The target is CueR, a helix-turn-helix transcriptional regulator from Shewanella. Its binding site here is mostly helical, a stretch of leucines and other nonpolar side chains bordered by charged and polar ones.

Target sequence: MKIGDVAEQTAMSVKSIRYYHDIGLVKGNRGANGYREYNAQQVSSLLFVQHCRELGFSIEECRSLLLLKHDPKRCASDVKKLASEHLQALEQKMQRLQALHQELSGLVAQCQGGDSPDCPIIDGLSGKCCHDN

The starting design is a 67-residue minibinder with three helices: SSEMEELKPEIKLFIKMLADILDEEGDGKVTKDDVLDFFDDDPEMQKMLKKLIKVAGVEFPGSSSNS

The two are predicted to dock like this:
Amino acid sequence: MKIGDVAEQTAMSVKSIRYYHDIGLVKGNRGANGYREYNAQQVSSLLFVQHCRELGFSIEECRSLLLLKHDPKRCASDVKKLASEHLQALEQKMQRLQALHQELSGLVAQCQGGDSPDCPIIDGLSGKCCHDN
Amino acid sequence: SSEMEELKPEIKLFIKMLADILDEEGDGKVTKDDVLDFFDDDPEMQKMLKKLIKVAGVEFPGSSSNS
Repeated sequence: MKIGDVAEQTAMSVKSIRYYHDIGLVKGNRGANGYREYNAQQVSSLLFVQHCRELGFSIEECRSLLLLKHDPKRCASDVKKLASEHLQALEQKMQRLQALHQELSGLVAQCQGGDSPDCPIIDGLSGKCCHDN
Repeated sequence: SSEMEELKPEIKLFIKMLADILDEEGDGKVTKDDVLDFFDDDPEMQKMLKKLIKVAGVEFPGSSSNS
């Protein structure tokens, strides 16, 4: 596939595909006319890099992940380190969202049952709910 | 809740990345156990990964839906 066809299939810009070739991250083959052509494996490698970049991995981290993907005999310790850091970040985001959701649900339930015009959500936001303990 | 909807695709993309790395034959048959076994020396990491797979509803070929 020529670079223009690759860009259309992957939804990547031609500029990005050329950049990845120039830095040696994902190279295409040179055809008889000097045009760059990409086979199915090279297109797969471009998609893998795009996904890694979307996850926030640096160019050099993408290089390390690609090397492991193409050479399974390589030690997996670098991949475990990168994956562990990302997993921990994802879990922390999830835990914060779940905790916030549970706190807000509890405050809403208190407002729904209250006879008083004073809503504990307003007091909780002002930090007064534990003041008089 | 919109932040949780954005987090699930990120979890799915991350698990796909791991599966692609572990898919030595390129046949797309990397299982949940294969991904977990990659961290067999780190039980805390396996626990985190199981939780994220469940929350995001990640599907693996020939795995958890069989029983």

All structures and binding changes described here are computed predictions, not experimental observations. Each variant is made from the best design so far and compared with it. Mutations always belong to the binder, and because they come in groups, their individual effects can only be inferred.

What happens with A19S and M45D? Ala19 has no lasting contact with the target, while Met45, in the third helix, rests against the target's Ser84 and Leu87. Computed binding goes up, and both mutations are kept. Ser19 makes no steady contact either, but Asp45 hydrogen-bonds to Ser84 and still lies against Leu87. A polar side chain may suit this edge of the nonpolar surface.

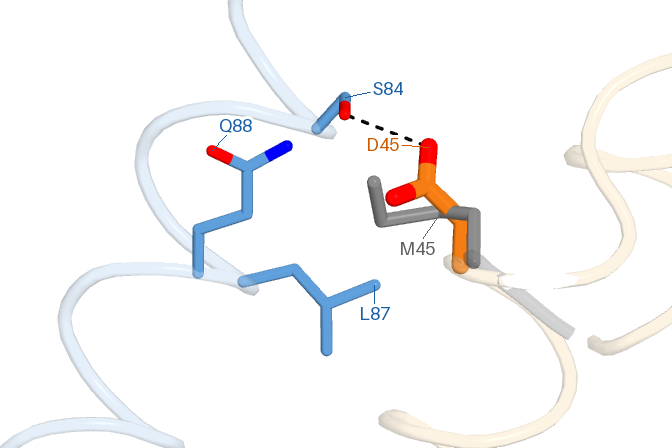
M45D beside the target's Ser84, Leu87 and Gln88, with the old side chain gray, the new one orange and target residues blue. In every panel, a dashed line is a polar contact in that particular model; a bond that most other predictions lack is treated as absent in the text.

How does the design respond to D40Y and L49F? Asp40, in a loop, grazes the target's Lys80, and Leu49 sits against the target's Leu87. The pair is expected to hurt. The new residues have the same partners, so the contacts do not explain the loss. A rigid ring may fit poorly at 49, or the negative charge near Lys80 may be missed.

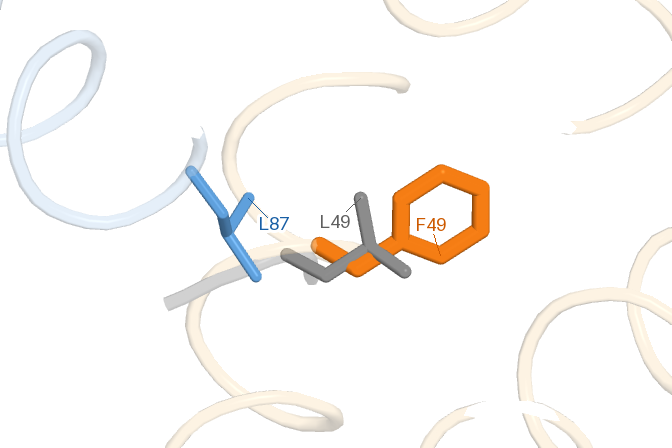
L49F next to the target's Leu87.

What about L49Q with K51E? Leu49 covers the target's Leu87, while Lys51 forms a salt bridge with the target's Glu91 and leans on Met94. Computed binding goes down sharply. The variant cannot be placed reliably on the target, so its contacts are unknown. Plausibly, glutamine weakens a nonpolar contact while glutamate brings like charges together.

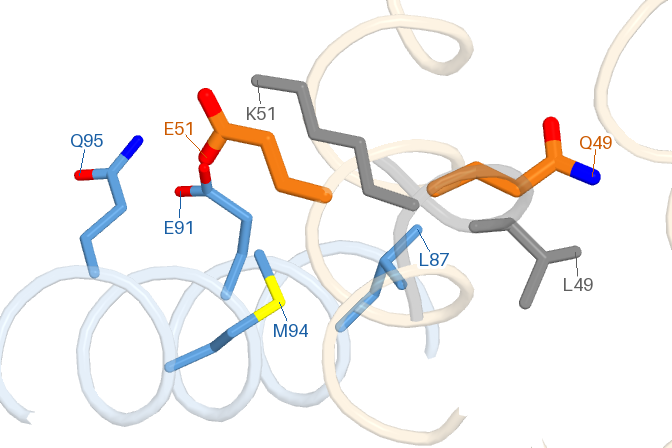
K51E and L49Q laid onto the earlier design's pose, with the target's Leu87, Glu91, Met94 and Gln95.

What do E3P and M48K do? Glu3, early in the first helix, touches the target's Leu97, and Met48 lies along the target's Leu87, Gln88 and Glu91. These mutations are expected to help, and both carry forward. Pro3 keeps the Leu97 contact, Lys48 rests on Leu87 and Glu91, and the binder's Asp40 gains a salt bridge to Lys80. Proline is often tolerated at the start of a helix, and lysine may complement the acidic Glu91, although no salt bridge appears between them.

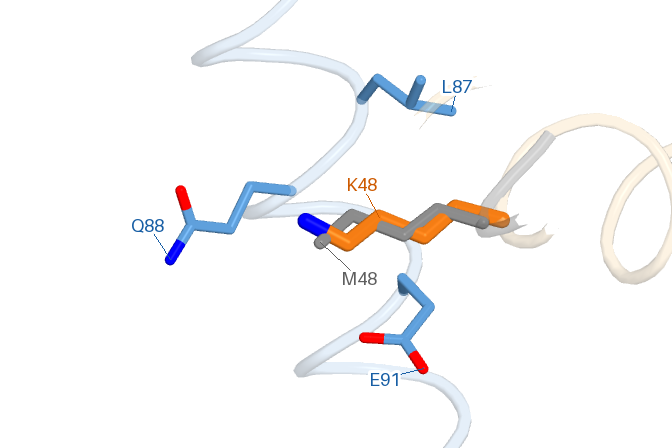
M48K among the target's Leu87, Gln88 and Glu91.

Suppose the mutations are L7A and L52R: what follows? Leu7 nestles against the target's Lys93, Met94 and Leu97, and Leu52 against its Leu90 and Met94. The result is a large drop in computed binding. Ala7 reaches only Met94, while Arg52 keeps Met94 and forms a salt bridge with Glu91 but leaves Leu90. The new ion pair apparently cannot make up for the lost nonpolar packing.

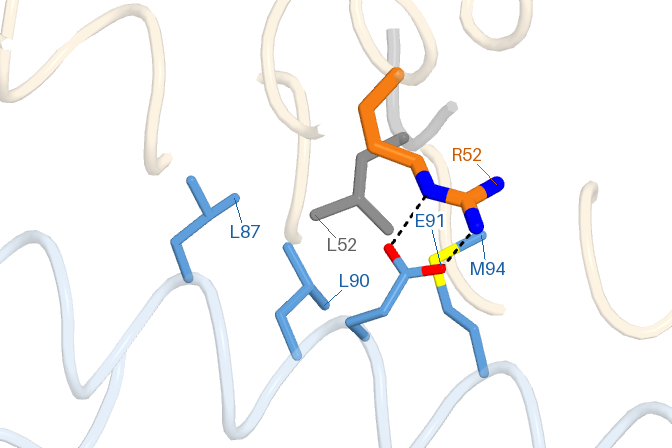
L52R with the target's Leu87, Leu90, Glu91 and Met94.

How does L7N fare alongside K48M? Leu7 contacts the target's Lys93, Met94 and Leu97, and Lys48 its Leu87 and Glu91. Computed binding goes down. Asn7 only skims the leucine's former partners, and Met48 trades Glu91 for Gln88. A short polar residue probably covers the Met94 and Leu97 patch poorly, though removing the lysine may also contribute.

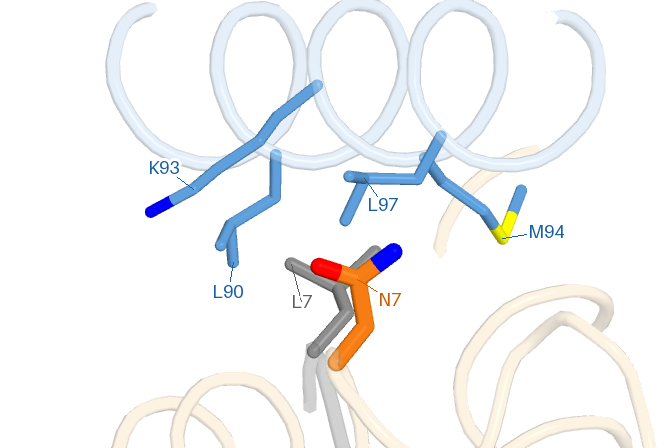
L7N facing the target's Leu90, Lys93, Met94 and Leu97.

What is the effect of P3L and I21W? Pro3 touches the target's Leu97, and Ile21, at the far end of the same helix, meets the target's Phe48 and Leu68. The combination is expected to hurt. Leu3 keeps its contact, and Trp21 adds Lys69, Val79 and a hydrogen bond to the backbone of the target's Leu65. However, the binder's Asp20, Phe38 and Asp40 lose contacts, suggesting that the bulky ring disturbs the surrounding fit.

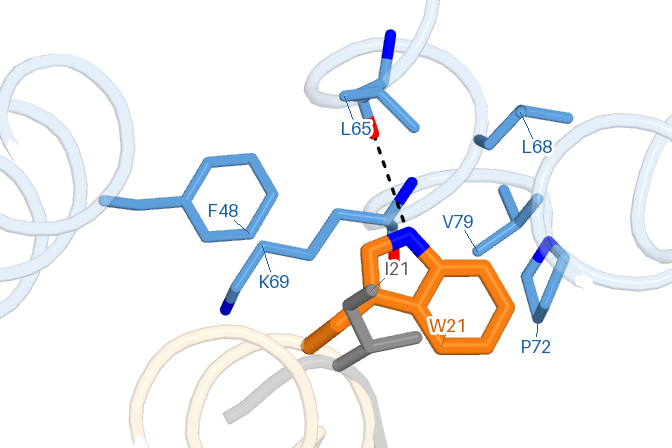
I21W with the target's Phe48, Leu65, Leu68, Lys69, Pro72 and Val79.

Where do P9A and S65N lead? Neither Pro9, within the first helix, nor Ser65, in the binder's tail, steadily touches the target. Computed binding goes up, so both mutations stay. The new residues also remain clear of the target, and contacts offer no explanation. Alanine may steady the helix, since it supplies the backbone hydrogen bond that proline cannot.

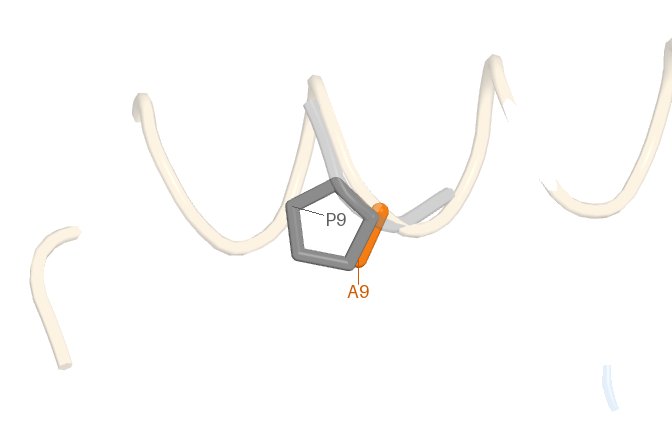
P9A, with no target residue close enough to be drawn.

What comes of F14L with I21F? Phe14 sits among the target's Leu55, Ala83, His86, Leu87 and Leu90, and Ile21 rests on the target's Phe48 and Leu68. This variant is expected to hurt considerably. Leu14 no longer reaches Ala83. Phe21 extends to Lys69 and Val79, but the binder's Met17 loses the target's Leu65, and Asp20 loses Phe48. The likely problem is too little bulk at 14, too much at 21, or both.

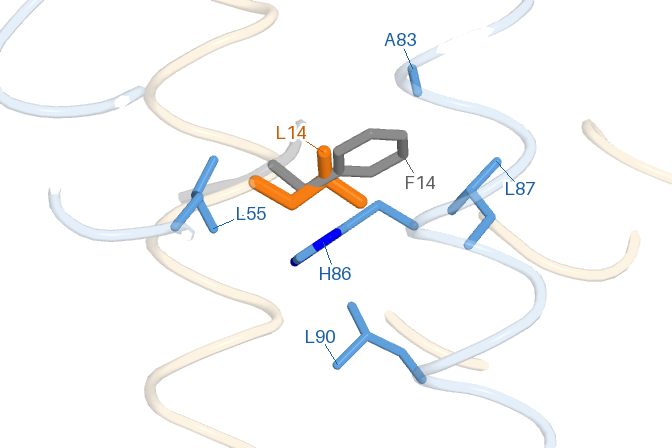
F14L surrounded by the target's Leu55, Ala83, His86, Leu87 and Leu90.

How do L18I, D33K, F38V and S63G work out together? Leu18 brushes the target's Ala83, and Phe38, in the second helix, contacts the target's Leu68, Lys80 and Ala83. Asp33 and Ser63 have no regular partners on the target. Computed binding goes up, and all four are retained. Val38 rests on Val79 and Lys80, while the other mutated positions engage the target no more than before. The binder's Ile21 gains Val79 and a backbone hydrogen bond to Arg74, which Glu24 now touches too. The smaller valine may let this end settle closer, but no mutation can be credited alone.

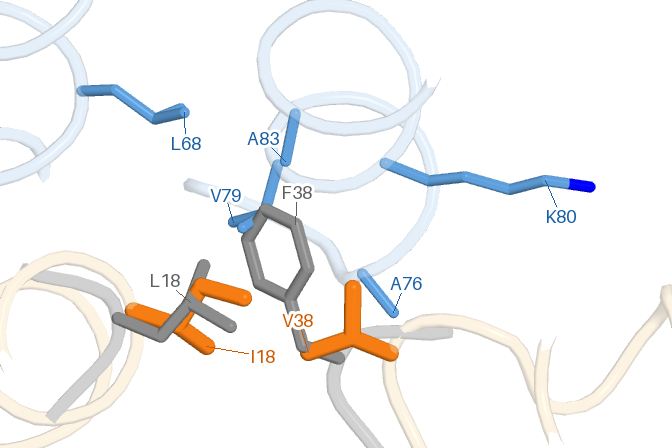
F38V and L18I near the target's Leu68, Ala76, Val79, Lys80 and Ala83.

What happens when L13A accompanies D42N? Leu13 lies across the target's His51, Glu54 and Leu55, and Asp42, in a loop, forms a salt bridge with the target's Lys80. Computed binding goes down steeply. Ala13 retains only Leu55, Asn42 has no steady partner, and the binder's Glu24 loses its salt bridge to Arg74. Reduced packing and lost charge pairing could both be responsible.

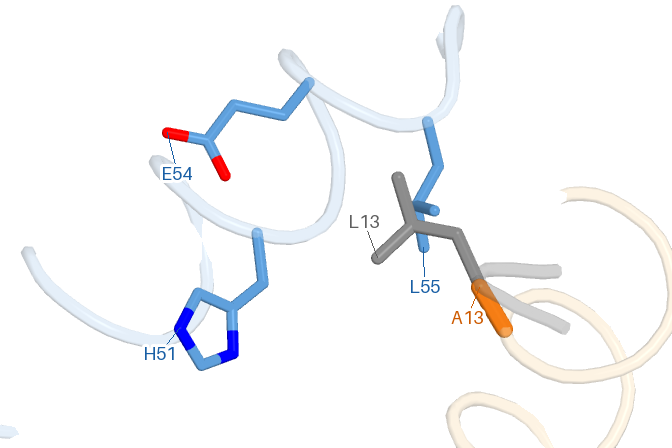
L13A opposite the target's His51, Glu54 and Leu55.

What would L22G and D37S change? Leu22 just reaches the target's Arg74, and Asp37 just reaches its Ala76. The mutations are expected to hurt. Neither replacement holds a contact, and the binder's Ile21 and Glu24 lose the backbone hydrogen bond and the packing with Arg74, respectively. Glycine may loosen the end of the first helix, which positions those neighbors.

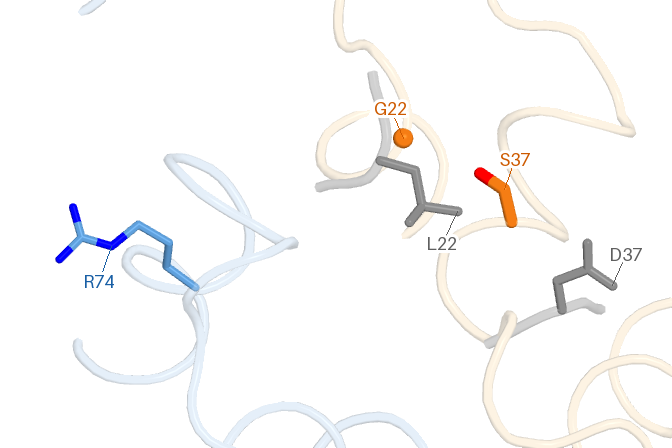
L22G and D37S with the target's Arg74.

How does the design take L13Y and E24Y? Leu13 contacts the target's His51, Glu54 and Leu55, while Glu24 lies against the target's Arg74 and forms a salt bridge with it. Here computed binding goes down. Tyr13 has the same partners as leucine. Tyr24 still touches Arg74 and hydrogen-bonds to its backbone but cannot pair with its charge, and the binder's Asp42 loses its salt bridge to Lys80. The missing ion pairs may outweigh anything the rings add.

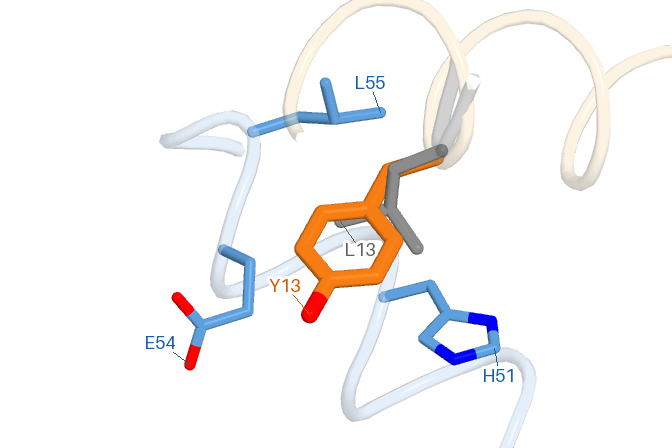
L13Y against the target's His51, Glu54 and Leu55.

What results from L7F, V38F, D45L and K48M? Leu7 meets the target's Lys93, Met94 and Leu97, and Val38 its Val79 and Lys80. Asp45 and Lys48 both hydrogen-bond to the target's Gln88 and touch Leu87 and Glu91, respectively. The set is expected to hurt. Phe7 adds Leu90, and Phe38 gives up Val79 while making a backbone hydrogen bond to Lys80. Leu45 and Met48 spread over the target's helix, but both hydrogen bonds to Gln88 disappear. Extra nonpolar surface seems a poor exchange for those polar contacts.

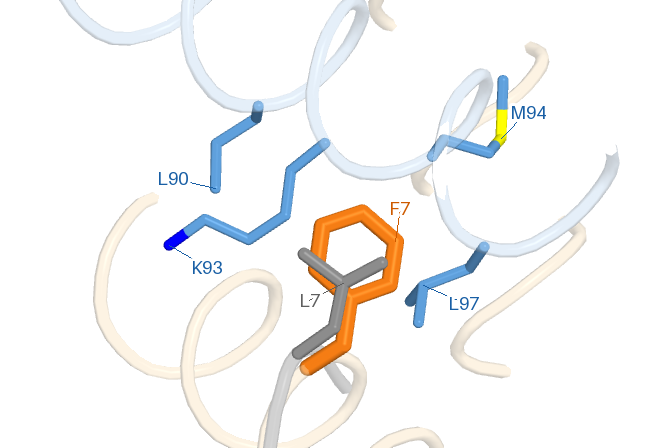
L7F beside the target's Leu90, Lys93, Met94 and Leu97.

What about D20S with I21Y? Asp20 rests on the target's Phe48. Ile21 contacts the target's Phe48, Leu68, Lys69 and Val79, with a backbone hydrogen bond to Arg74. Computed binding goes down by a wide margin. Ser20 makes only glancing contacts, while Tyr21 keeps the isoleucine's partners and also presses against Arg74. As with the other rings at 21, a neighboring contact is lost, here between the binder's Met17 and the target's Leu65. Crowding is plausible, though the serine may share the blame.

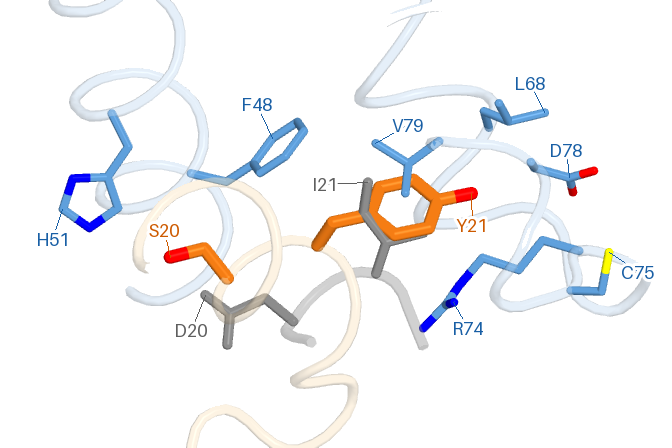
I21Y and D20S with the target's Phe48, His51, Leu68, Arg74, Cys75, Asp78 and Val79.

How does L13A behave when paired with K48M? Leu13 spans the target's His51, Glu54 and Leu55, and Lys48 hydrogen-bonds to the target's Gln88 while touching Glu91. The pair is expected to hurt badly. Ala13 again keeps only Leu55, and Met48 lies on Leu87, Gln88 and Glu91 without the hydrogen bond. Both variants containing L13A suffer large predicted losses, which points toward Leu13 without isolating it.

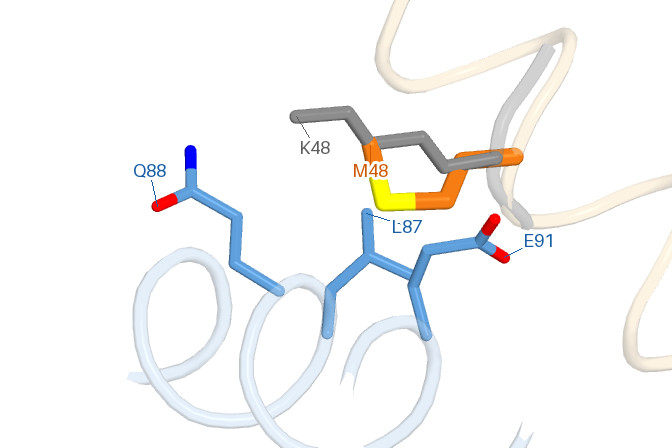
K48M alongside the target's Leu87, Gln88 and Glu91.

What do D45S and K51M bring? Asp45 touches the target's Leu87 and hydrogen-bonds to Gln88, while Lys51 pairs with the target's Glu91 and leans on Met94. Computed binding stays about level, and the best design so far stands. Ser45 preserves the hydrogen bond but leaves Leu87, and Met51 keeps Met94 without the salt bridge. Unless opposing effects cancel, neither charge seems essential.

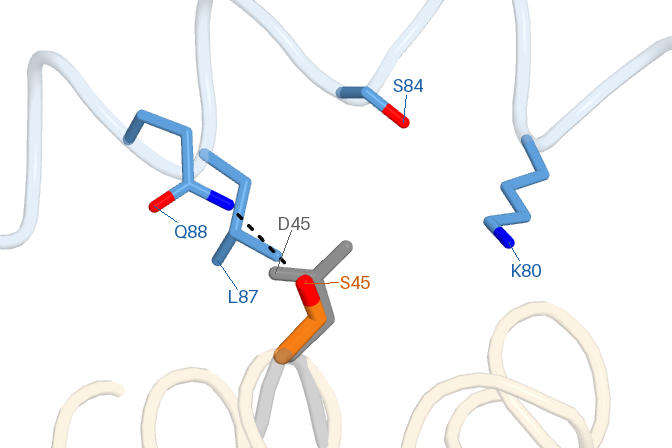
D45S near the target's Lys80, Ser84, Leu87 and Gln88.

The best design overall is the variant that introduces L18I, D33K, F38V and S63G, on top of A19S, M45D, E3P, M48K, P9A and S65N. Its computed binding is far above that of the starting design, and its interface is predicted with confidence.

Final sequence: SSPMEELKAEIKLFIKMISDILDEEGDGKVTKKDVLDVFDDDPEDQKKLKKLIKVAGVEFPGGSNNS

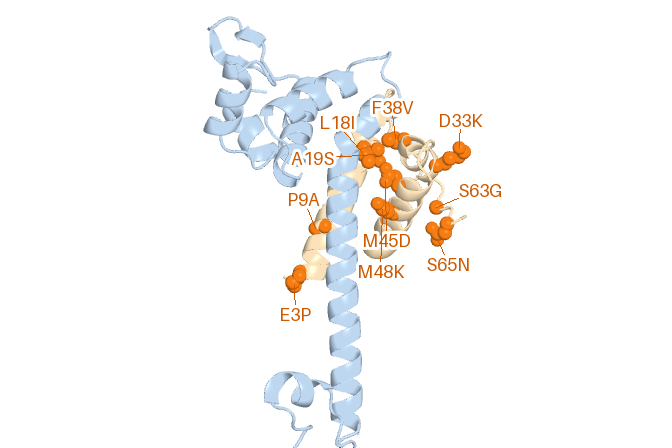
The whole final complex, with the target pale blue, the binder pale orange and side chains that differ from the start as orange spheres.

For this target, the predictions favor a binder whose first helix presents a well-fitted nonpolar face. That means leucine at 7 against the target's Met94 and Leu97, leucine at 13 across His51 and Leu55, and phenylalanine at 14 between Leu55 and Leu87. Further along, methionine at 17 meets the target's Phe48, Cys52 and Phe57, and isoleucine at 21 fits by Leu68 and Val79. The other helices add a compact valine at 38, phenylalanine at 39, and leucines at 49 and 52 over the target's Leu87, Leu90 and Met94.

Around this core, the predictions favor acidic residues at 24 and 42 for the target's Arg74 and Lys80, and hydrogen-bonding side chains at 45 and 48 for its Gln88. Position 51 appears to accept lysine or methionine. They argue against aromatic rings at 21, small or polar replacements for the core leucines, a negative charge facing the target's Glu91, and helix breakers at 9 or 22. These preferences are inferred from grouped mutations, but they suggest that a matching shape and chemistry matter more than simply touching more of the target.